Scientist: The target is an IS200/IS605 family transposase from Spirochaetales: MASEKNLNRYSAAHAVYNLHYHIVFCPKYRRPVLETLESELRELFEQKAKELNVKIEAMEIMPDHVHLVVLASPAITPQLIVNQMKGYTSHVLRERHDWLRSRLPTLWTRSYYIGSAGVVSQETIMKYIENQKNV

The starting nanobody, numbered sequentially, is: QVQLQESGGGLVQAGGSLRLSCAASGISVSTTTAAWYRQTPGKQRERIAIISRSGFTYYVDSVKGRFTISRDDAKNTMYLQMNSLIPEDTAVYYCNLRDTATTTGEDFWGRGTQVTVSS

Computed backbone of the complex, before any changes:
Amino acid sequence: MASEKNLNRYSAAHAVYNLHYHIVFCPKYRRPVLETLESELRELFEQKAKELNVKIEAMEIMPDHVHLVVLASPAITPQLIVNQMKGYTSHVLRERHDWLRSRLPTLWTRSYYIGSAGVVSQETIMKYIENQKNV
Amino acid sequence: QVQLQESGGGLVQAGGSLRLSCAASGISVSTTTAAWYRQTPGKQRERIAIISRSGFTYYVDSVKGRFTISRDDAKNTMYLQMNSLIPEDTAVYYCNLRDTATTTGEDFWGRGTQVTVSS
């Protein structure tokens, strides 16, 4: 658990930043398993975001992929954010839903797309999503 | 107050085409994930086409290649182009907008429009 000094460091920081991460990841094999899980996923992503002290600015949950826009300080890496978001949701949802455990070896593919700031190329993201069909 | 109005439904022969429109007021379609659902009597409402705020699309297998979802941000309207219609496409079609400006994702629904495909 972070100390009060570490928490106050973030609130007292003099850094000026505008770090927006566009994160996309897919269920294993790009199976459209998220159709019935949207409400739970939103709740779990928000819970993890609160724990990590990051802000989810936008969340789009499609049947076969998730797109998050996250504002985060330079003190936390995008890799940590993604690992925590994927790990927590996979663990909780597979524990709650037997059909997820029976259909898939894990909830998410190993990879993700991430972009920082500026216009995100829809074509590039669509290629990433399409390539997840056999992973 | 958000209002969604579908139009473009009706009777069409198999193999024909229809274009559904969903005009929105009180909310901008450009800030939403938009979807078309359909429902036949005795069955649950099915989401068949989605266009995300970022422009990504998803279609269920039964309509992929035949239906195209799109939106016109300037007209604040979402569309569903339905080609190569078959009698199994007969249903009430609903537009849905989900506000993605918040993480809660509040849903707004139209009243539906009937599509009937005759053989």
């Amino acid at each position: 658990m972070a100390s009060e000094k570490n928490l106050n460091r973030y609130s007292a920081a003099h850094a000026v930043y505008n770090l927006h991460y566009h994160i996309v990841f897919c269920p294993k094999y790009r199976r459209p398993v998220l159709e019935t899980l949207e409400s739970e996923l939103r709740e779990l992503f928000e819970q993890k975001a609160k724990e990590l002290n990051v802000k989810i600015e936008a969340m789009e949950i499609m049947p076969d992929h998730v797109h998050l826009v996250v504002l985060a300080s330079p003190a936390i890496t995008p890799q940590l954010i993604v690992n925590q978001m994927k790990g927590y949701t996979s663990h909780v949802l597979r524990e709650r839903h037997d059909w997820l455990r029976s259909r898939l070896p894990t909830l998410w593919t190993r990879s993700y797309y991430i972009g920082s700031a500026g216009v995100v190329s829809q074509e590039t993201i669509m290629k990433y999503i399409e390539n997840q069909k056999n992973v | 107050q958000v209002q969604l109005q579908e139009s473009g439904g009706g009777l069409v022969q198999a193999g024909g085409s229809l274009r559904l429109s969903c005009a929105a007021s009180g909310i901008s379609v450009s800030t939403t994930t938009a979807a078309w659902y359909r429902q036949t009597p005795g069955k649950q409402r099915e989401r068949i086409a989605i266009i995300s705020r970022s422009g990504f699309t998803y279609y269920v297998d039964s309509v992929k290649g035949r239906f195209t979802i799109s939106r016109d941000d300037a007209k604040n309207t979402m569309y569903l182009q339905m080609n190569s219609l078959i009698p199994e496409d007969t249903a009430v079609y609903y537009c849905n907008l989900r506000d993605t400006a918040t993480t809660t994702g509040e849903d707004f629904w139209g009243r539906g429009t009937q599509v009937t495909v005759s053989s």

Colleague: All structures and binding outcomes here are computed predictions, not measurements.

Scientist: Would Y58V+T100D in the nanobody leave binding unaffected?

Colleague: No, predicted binding drops. Originally, Y58 in CDR2 rests against the target's P32, P63 and D64, and T100 in CDR3 against its E60. Valine may be too short, and aspartate may repel E60, but the mutant has no reliable placement to check.

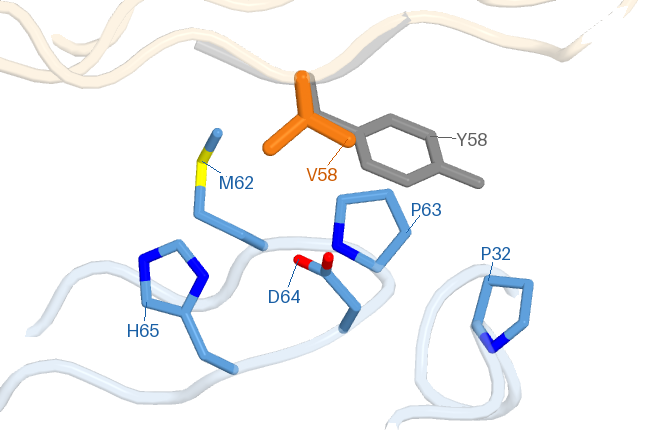
Y58V overlaid on the earlier pose near P32, P63 and D64, with the old side chain gray, the new orange and target residues blue. Dashes in these pictures mark polar contacts in a single prediction; the text counts only contacts that most of the models share.

Scientist: Any binding penalty from Y58F+R98Y?

Colleague: Yes, a predicted penalty, and the pose is uncertain. Phenylalanine keeps the ring but lacks the hydroxyl, while tyrosine cannot reproduce the salt bridge from CDR3's R98 to the target's E38. Either loss could matter.

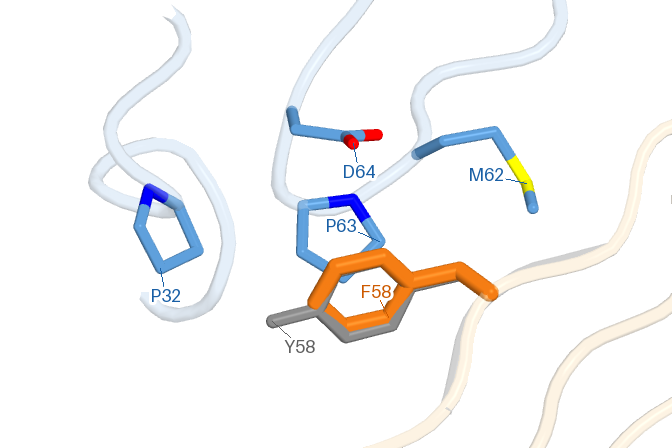
Y58F overlaid on the earlier pose near the target's P32, P63 and D64.

Scientist: Briefly: T33I+Y58L and binding?

Colleague: Predicted to impair it, with no dependable pose. Isoleucine lacks the hydroxyl of CDR1's T33, which hydrogen-bonds to the target's E60, and leucine removes the flat ring beside the target's prolines. Their effects cannot be separated.

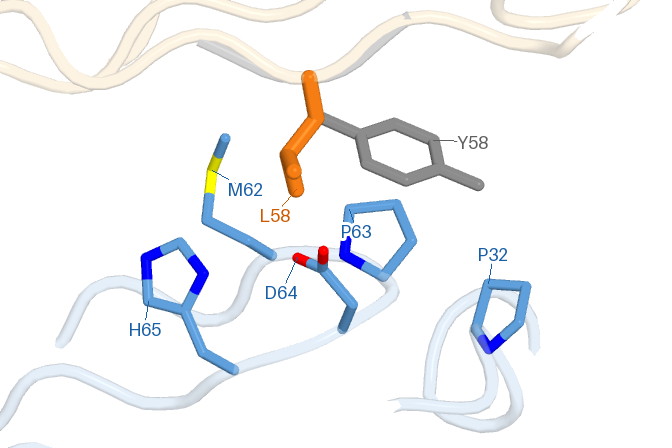
Y58L overlaid on the earlier pose near the target's P32, P63 and D64.

Scientist: Does S52A make the nanobody stick better?

Colleague: No, computed binding is worse. S52 in CDR2 lies against the target's M62, near E60. Alanine only removes a hydroxyl, so that polar group probably matters, though no trustworthy pose shows how.

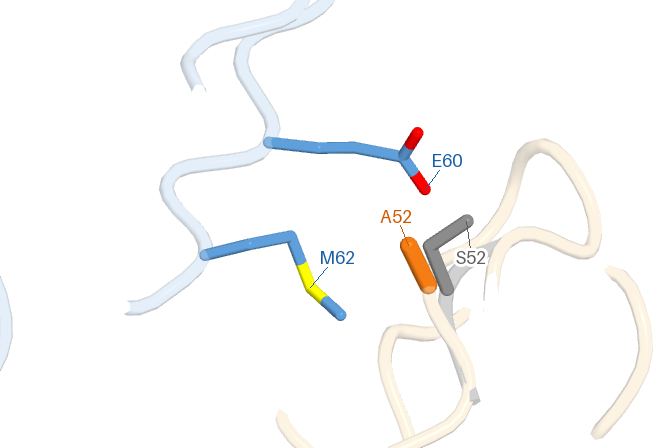
S52A overlaid on the earlier pose near the target's E60 and M62.

Scientist: Is binding unchanged by Y58I+G105S?

Colleague: No, it is expected to fall, and the placement is unresolved. Isoleucine may cover the target's prolines less well than tyrosine. G105 in CDR3 only grazes the target's R42, but serine could restrict the loop. The starting sequence remains the working design.

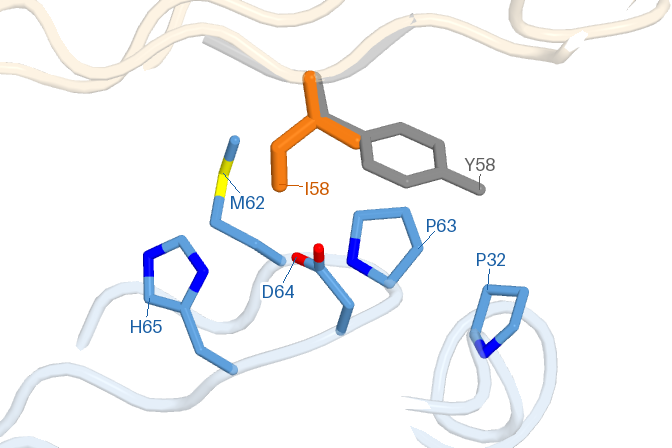
Y58I overlaid on the earlier pose near the target's P32, P63 and D64.

Scientist: Does T57S cost any binding?

Colleague: No, it brings a predicted bonus and enters the working design. T57 in CDR2 skims the target's M62, and serine makes no consistent contact. Elsewhere, the nanobody's T33 and R53 settle against E60, and its framework R47 against E35, while F56 leaves Q122 and I125 and Y58 leaves D64. These exchanges don't clearly explain the gain.

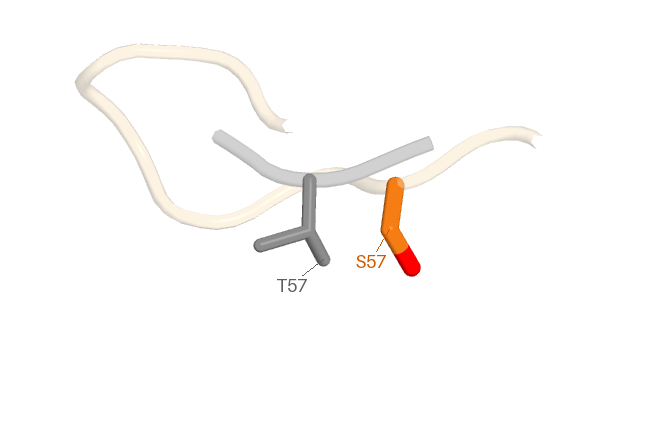
T57S, with no target residue close enough to draw.

Scientist: In short, what does S54W+F56I do to binding?

Colleague: It improves in the model, and both CDR2 mutations carry forward. S54 touched the target's Q122; tryptophan spreads across H22, E60, H67 and V69 on the target's strands, and its backbone hydrogen-bonds to Q122. At position 56, isoleucine keeps the target's H65 and trades I129 for M126. The nanobody's R53 loses some contact. Tryptophan's broad ring plausibly helps, but neither mutation is isolated here.

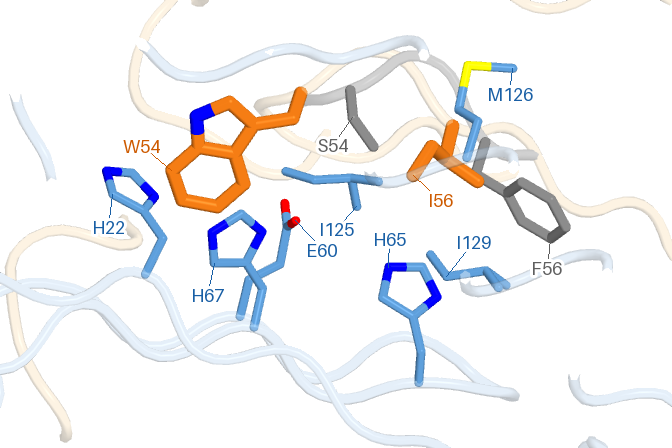
S54W+F56I amid the target's H22, E60, H65, H67, M126 and I129.

Scientist: Does T33I+G55D tighten binding?

Colleague: No, predicted binding is far worse. I33 still touches the target's E60 but loses threonine's hydrogen bond, leaving a greasy group beside a charge. D55 in CDR2 only brushes the target's Q122, as glycine did, and may strain the turn. A new contact from the nanobody's W54 to V120 doesn't compensate.

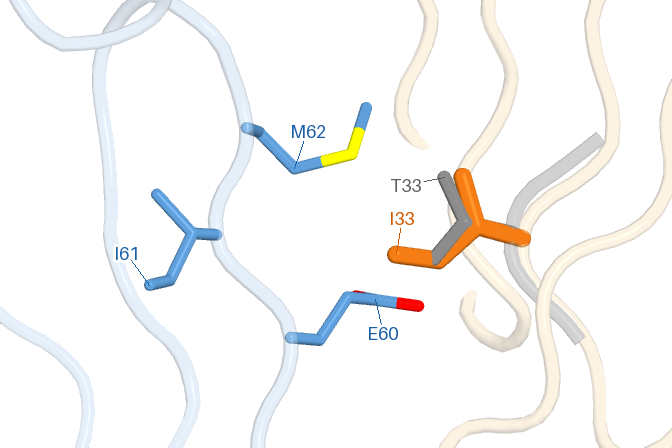
T33I beside the target's E60, I61 and M62.

Scientist: Would T103V+G105A leave binding as it is?

Colleague: No, modelled binding declines. T103 in CDR3 nestles against the target's E46, I56 and M59, with a backbone hydrogen bond to R42. Valine retains only E46 and M59, while A105 now presses on R42. Losing the hydroxyl or adding the methyl may unsettle the loop.

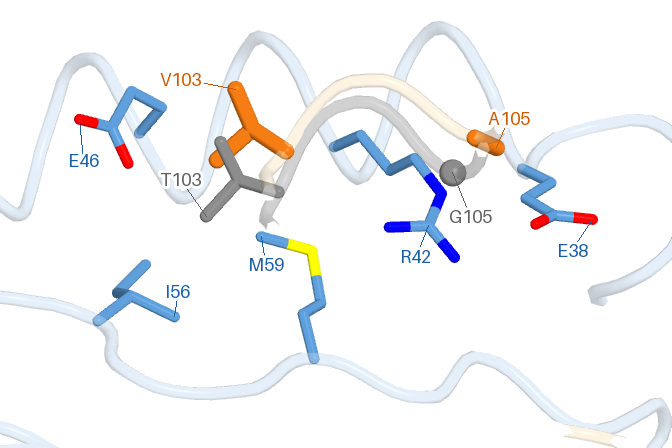
T103V+G105A near the target's R42, E46, I56 and M59.

Scientist: Is there a penalty for W54S+T100D?

Colleague: Yes, a large predicted one, and the pose shifts. Serine gives up tryptophan's coverage of the target's strands and touches only Q122. D100 gains a salt bridge to the target's R42, but sits near the like-charged E60 and loses threonine's backbone pairing with M59. The new bridge apparently cannot offset the rest.

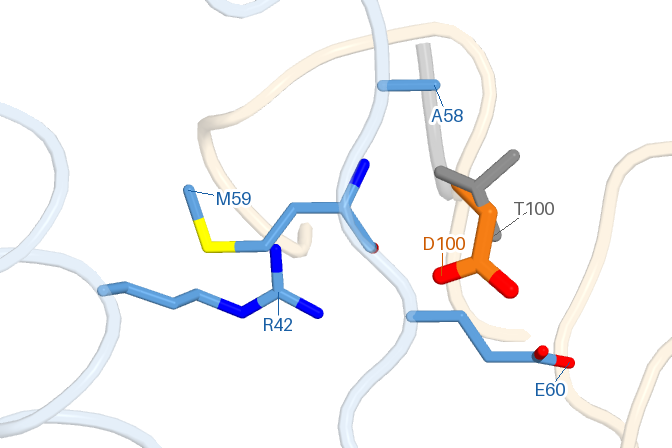
T100D among the target's R42, M59 and E60.

Scientist: And I51K+S52A, in brief?

Colleague: Impaired binding is predicted. I51 in CDR2 scarcely reaches the target's M62, and lysine finds no stable partner. A52 still meets M62, but neighbouring contacts rearrange: the nanobody's I50 leaves P63, and its W54 backbone switches from Q122 to E60. The drop echoes S52A alone, though lysine could also disturb the fold.

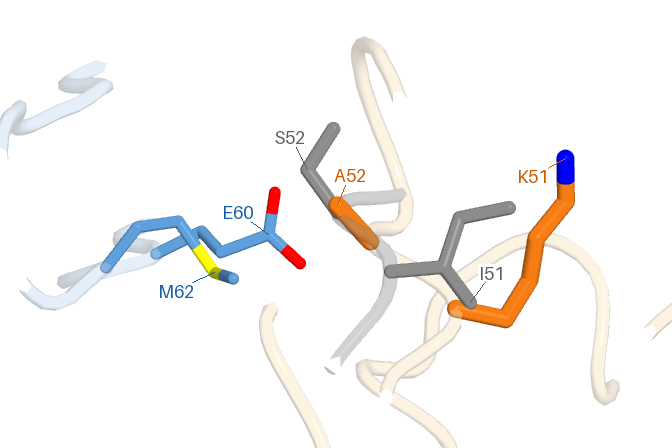
I51K+S52A near the target's E60 and M62.

Scientist: Does the nanobody hold on better with S52Y+T102M?

Colleague: No, it is predicted to bind far worse, with no convincing pose. Tyrosine may be too bulky for serine's place against the target's M62. T102 in CDR3 has only marginal contact with the target's R42 and M59, and methionine's effect there is unknown.

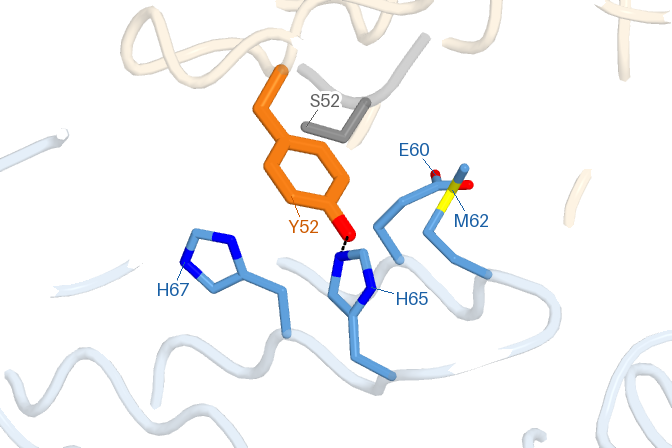
S52Y overlaid on the earlier pose near the target's E60, M62, H65 and H67.

Scientist: Is it true that I56F+A101R in the nanobody makes no difference?

Colleague: No, predicted binding rises, and this becomes the working design. Isoleucine touched the target's H65 and M126; the restored phenylalanine also reaches H67, I125 and I129, bridging strand and helix. The nanobody's S52 gains a hydrogen bond to E60. R101 in CDR3 just skirts the target's E57, as alanine did, and A58. The ring's wider reach is a plausible cause, though arginine's charge may also suit this acidic surface.

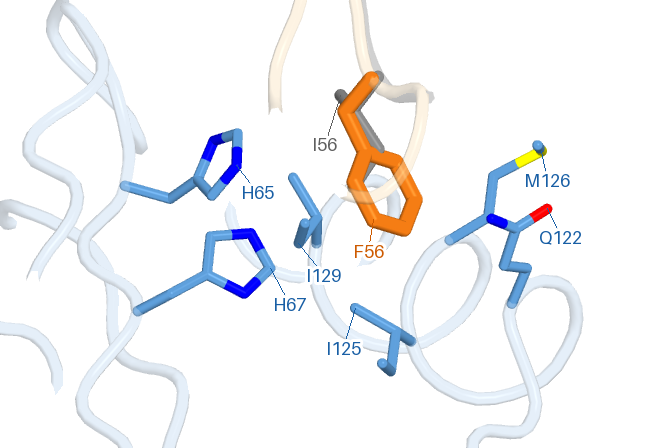
I56F against the target's H65, H67, I125, M126 and I129.

Scientist: Any penalty from W54S alone?

Colleague: Yes, computed binding weakens. Serine keeps no lasting target contact, abandoning H22, E60, H67, V69 and Q122. The nanobody's S52 also loses its bond to E60, and F56 its contact with H67. This isolates tryptophan's contribution and suggests it supports its neighbours too.

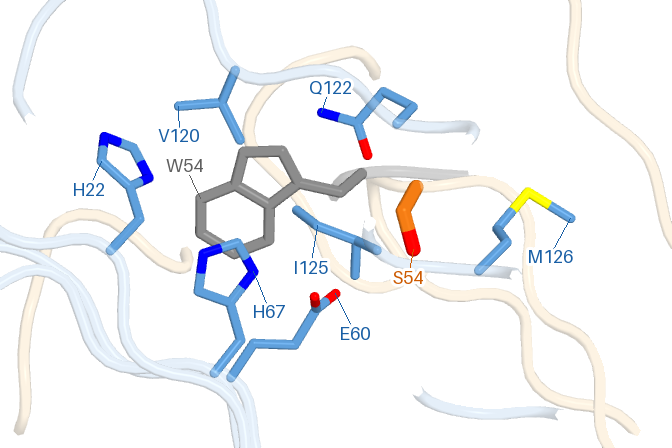
W54S near the target's H22, E60, H67 and Q122.

Scientist: Briefly: T100M+T103Y?

Colleague: Predicted binding is greatly impaired. M100 preserves the backbone pairing with the target's M59 and the contact with E60. Y103, however, leaves the target's I56 and M59 and lies against E43 and E46, and the nanobody's S52 loses its E60 bond. Tyrosine may not fit threonine's niche, though methionine could share the blame.

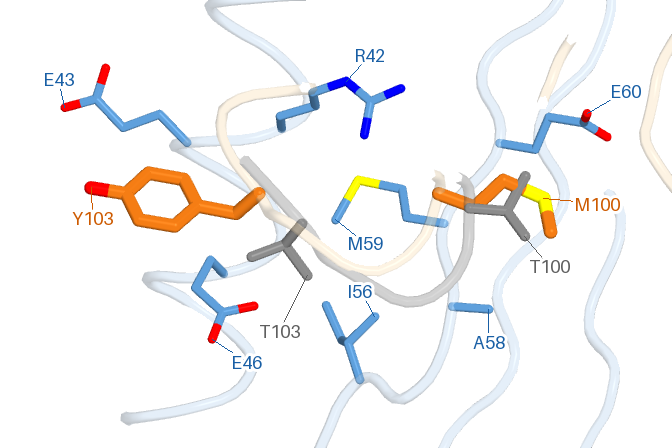
T100M+T103Y near the target's E43, E46, I56, M59 and E60.

Scientist: Does I50P+S52T strengthen binding?

Colleague: No, it is expected to be much weaker, and no credible pose emerges. I50 in CDR2 covers the target's M62 and P63; proline could lose that fit and distort the nanobody's strand. Threonine keeps the hydroxyl that S52 offers the target's E60, but its methyl may crowd the site.

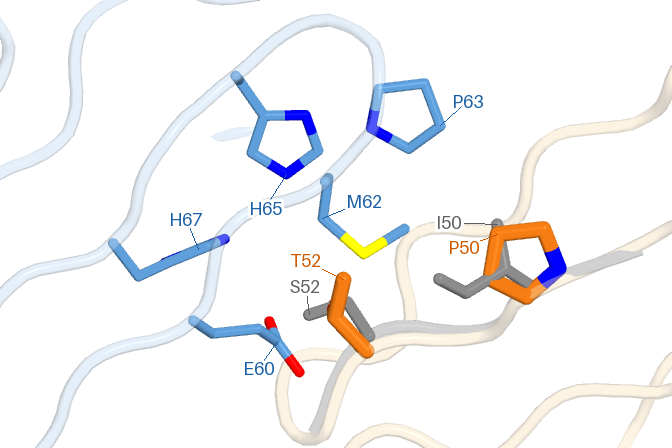
I50P+S52T overlaid on the earlier pose near the target's E60, M62 and P63.

Scientist: Which design is best overall?

Colleague: The one carrying S54W+T57S+A101R, with a confident modelled interface and far better predicted binding than the start: QVQLQESGGGLVQAGGSLRLSCAASGISVSTTTAAWYRQTPGKQRERIAIISRWGFSYYVDSVKGRFTISRDDAKNTMYLQMNSLIPEDTAVYYCNLRDTRTTTGEDFWGRGTQVTVSS

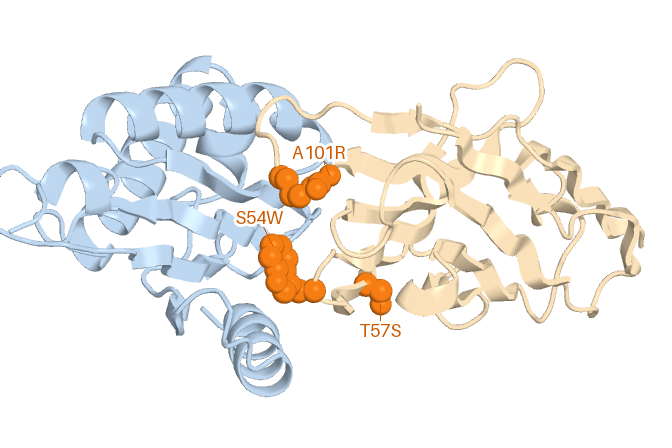
The final complex, with the target pale blue, the nanobody pale orange and side chains differing from the start as orange spheres.

Scientist: What does this target want from a binder?

Colleague: The predictions favor aromatic side chains in CDR2: W54 over the target's H22, E60, H67 and V69, and F56 between its H65 and H67 and the helix bearing I125, M126 and I129. The binder's I50 and Y58 cover the region around the target's P63. Every Y58 replacement fared worse, though always alongside another mutation.

Around the target's E60, they favor small hydroxyl-bearing residues, the binder's T33 and S52. In CDR3, T100 pairs with the target's M59 backbone and T103 fits against its E46, I56 and M59. The binder's R47 and R98 supply salt bridges to E35 and E38. Serine is preferred at binder position 57, for unclear reasons.

They argue against shrinking W54 or stripping S52's hydroxyl. Less certainly, since the evidence comes from paired mutations, they disfavor bulk at binder positions 52 and 103, proline at 50, isoleucine at 33 and aspartate at 100.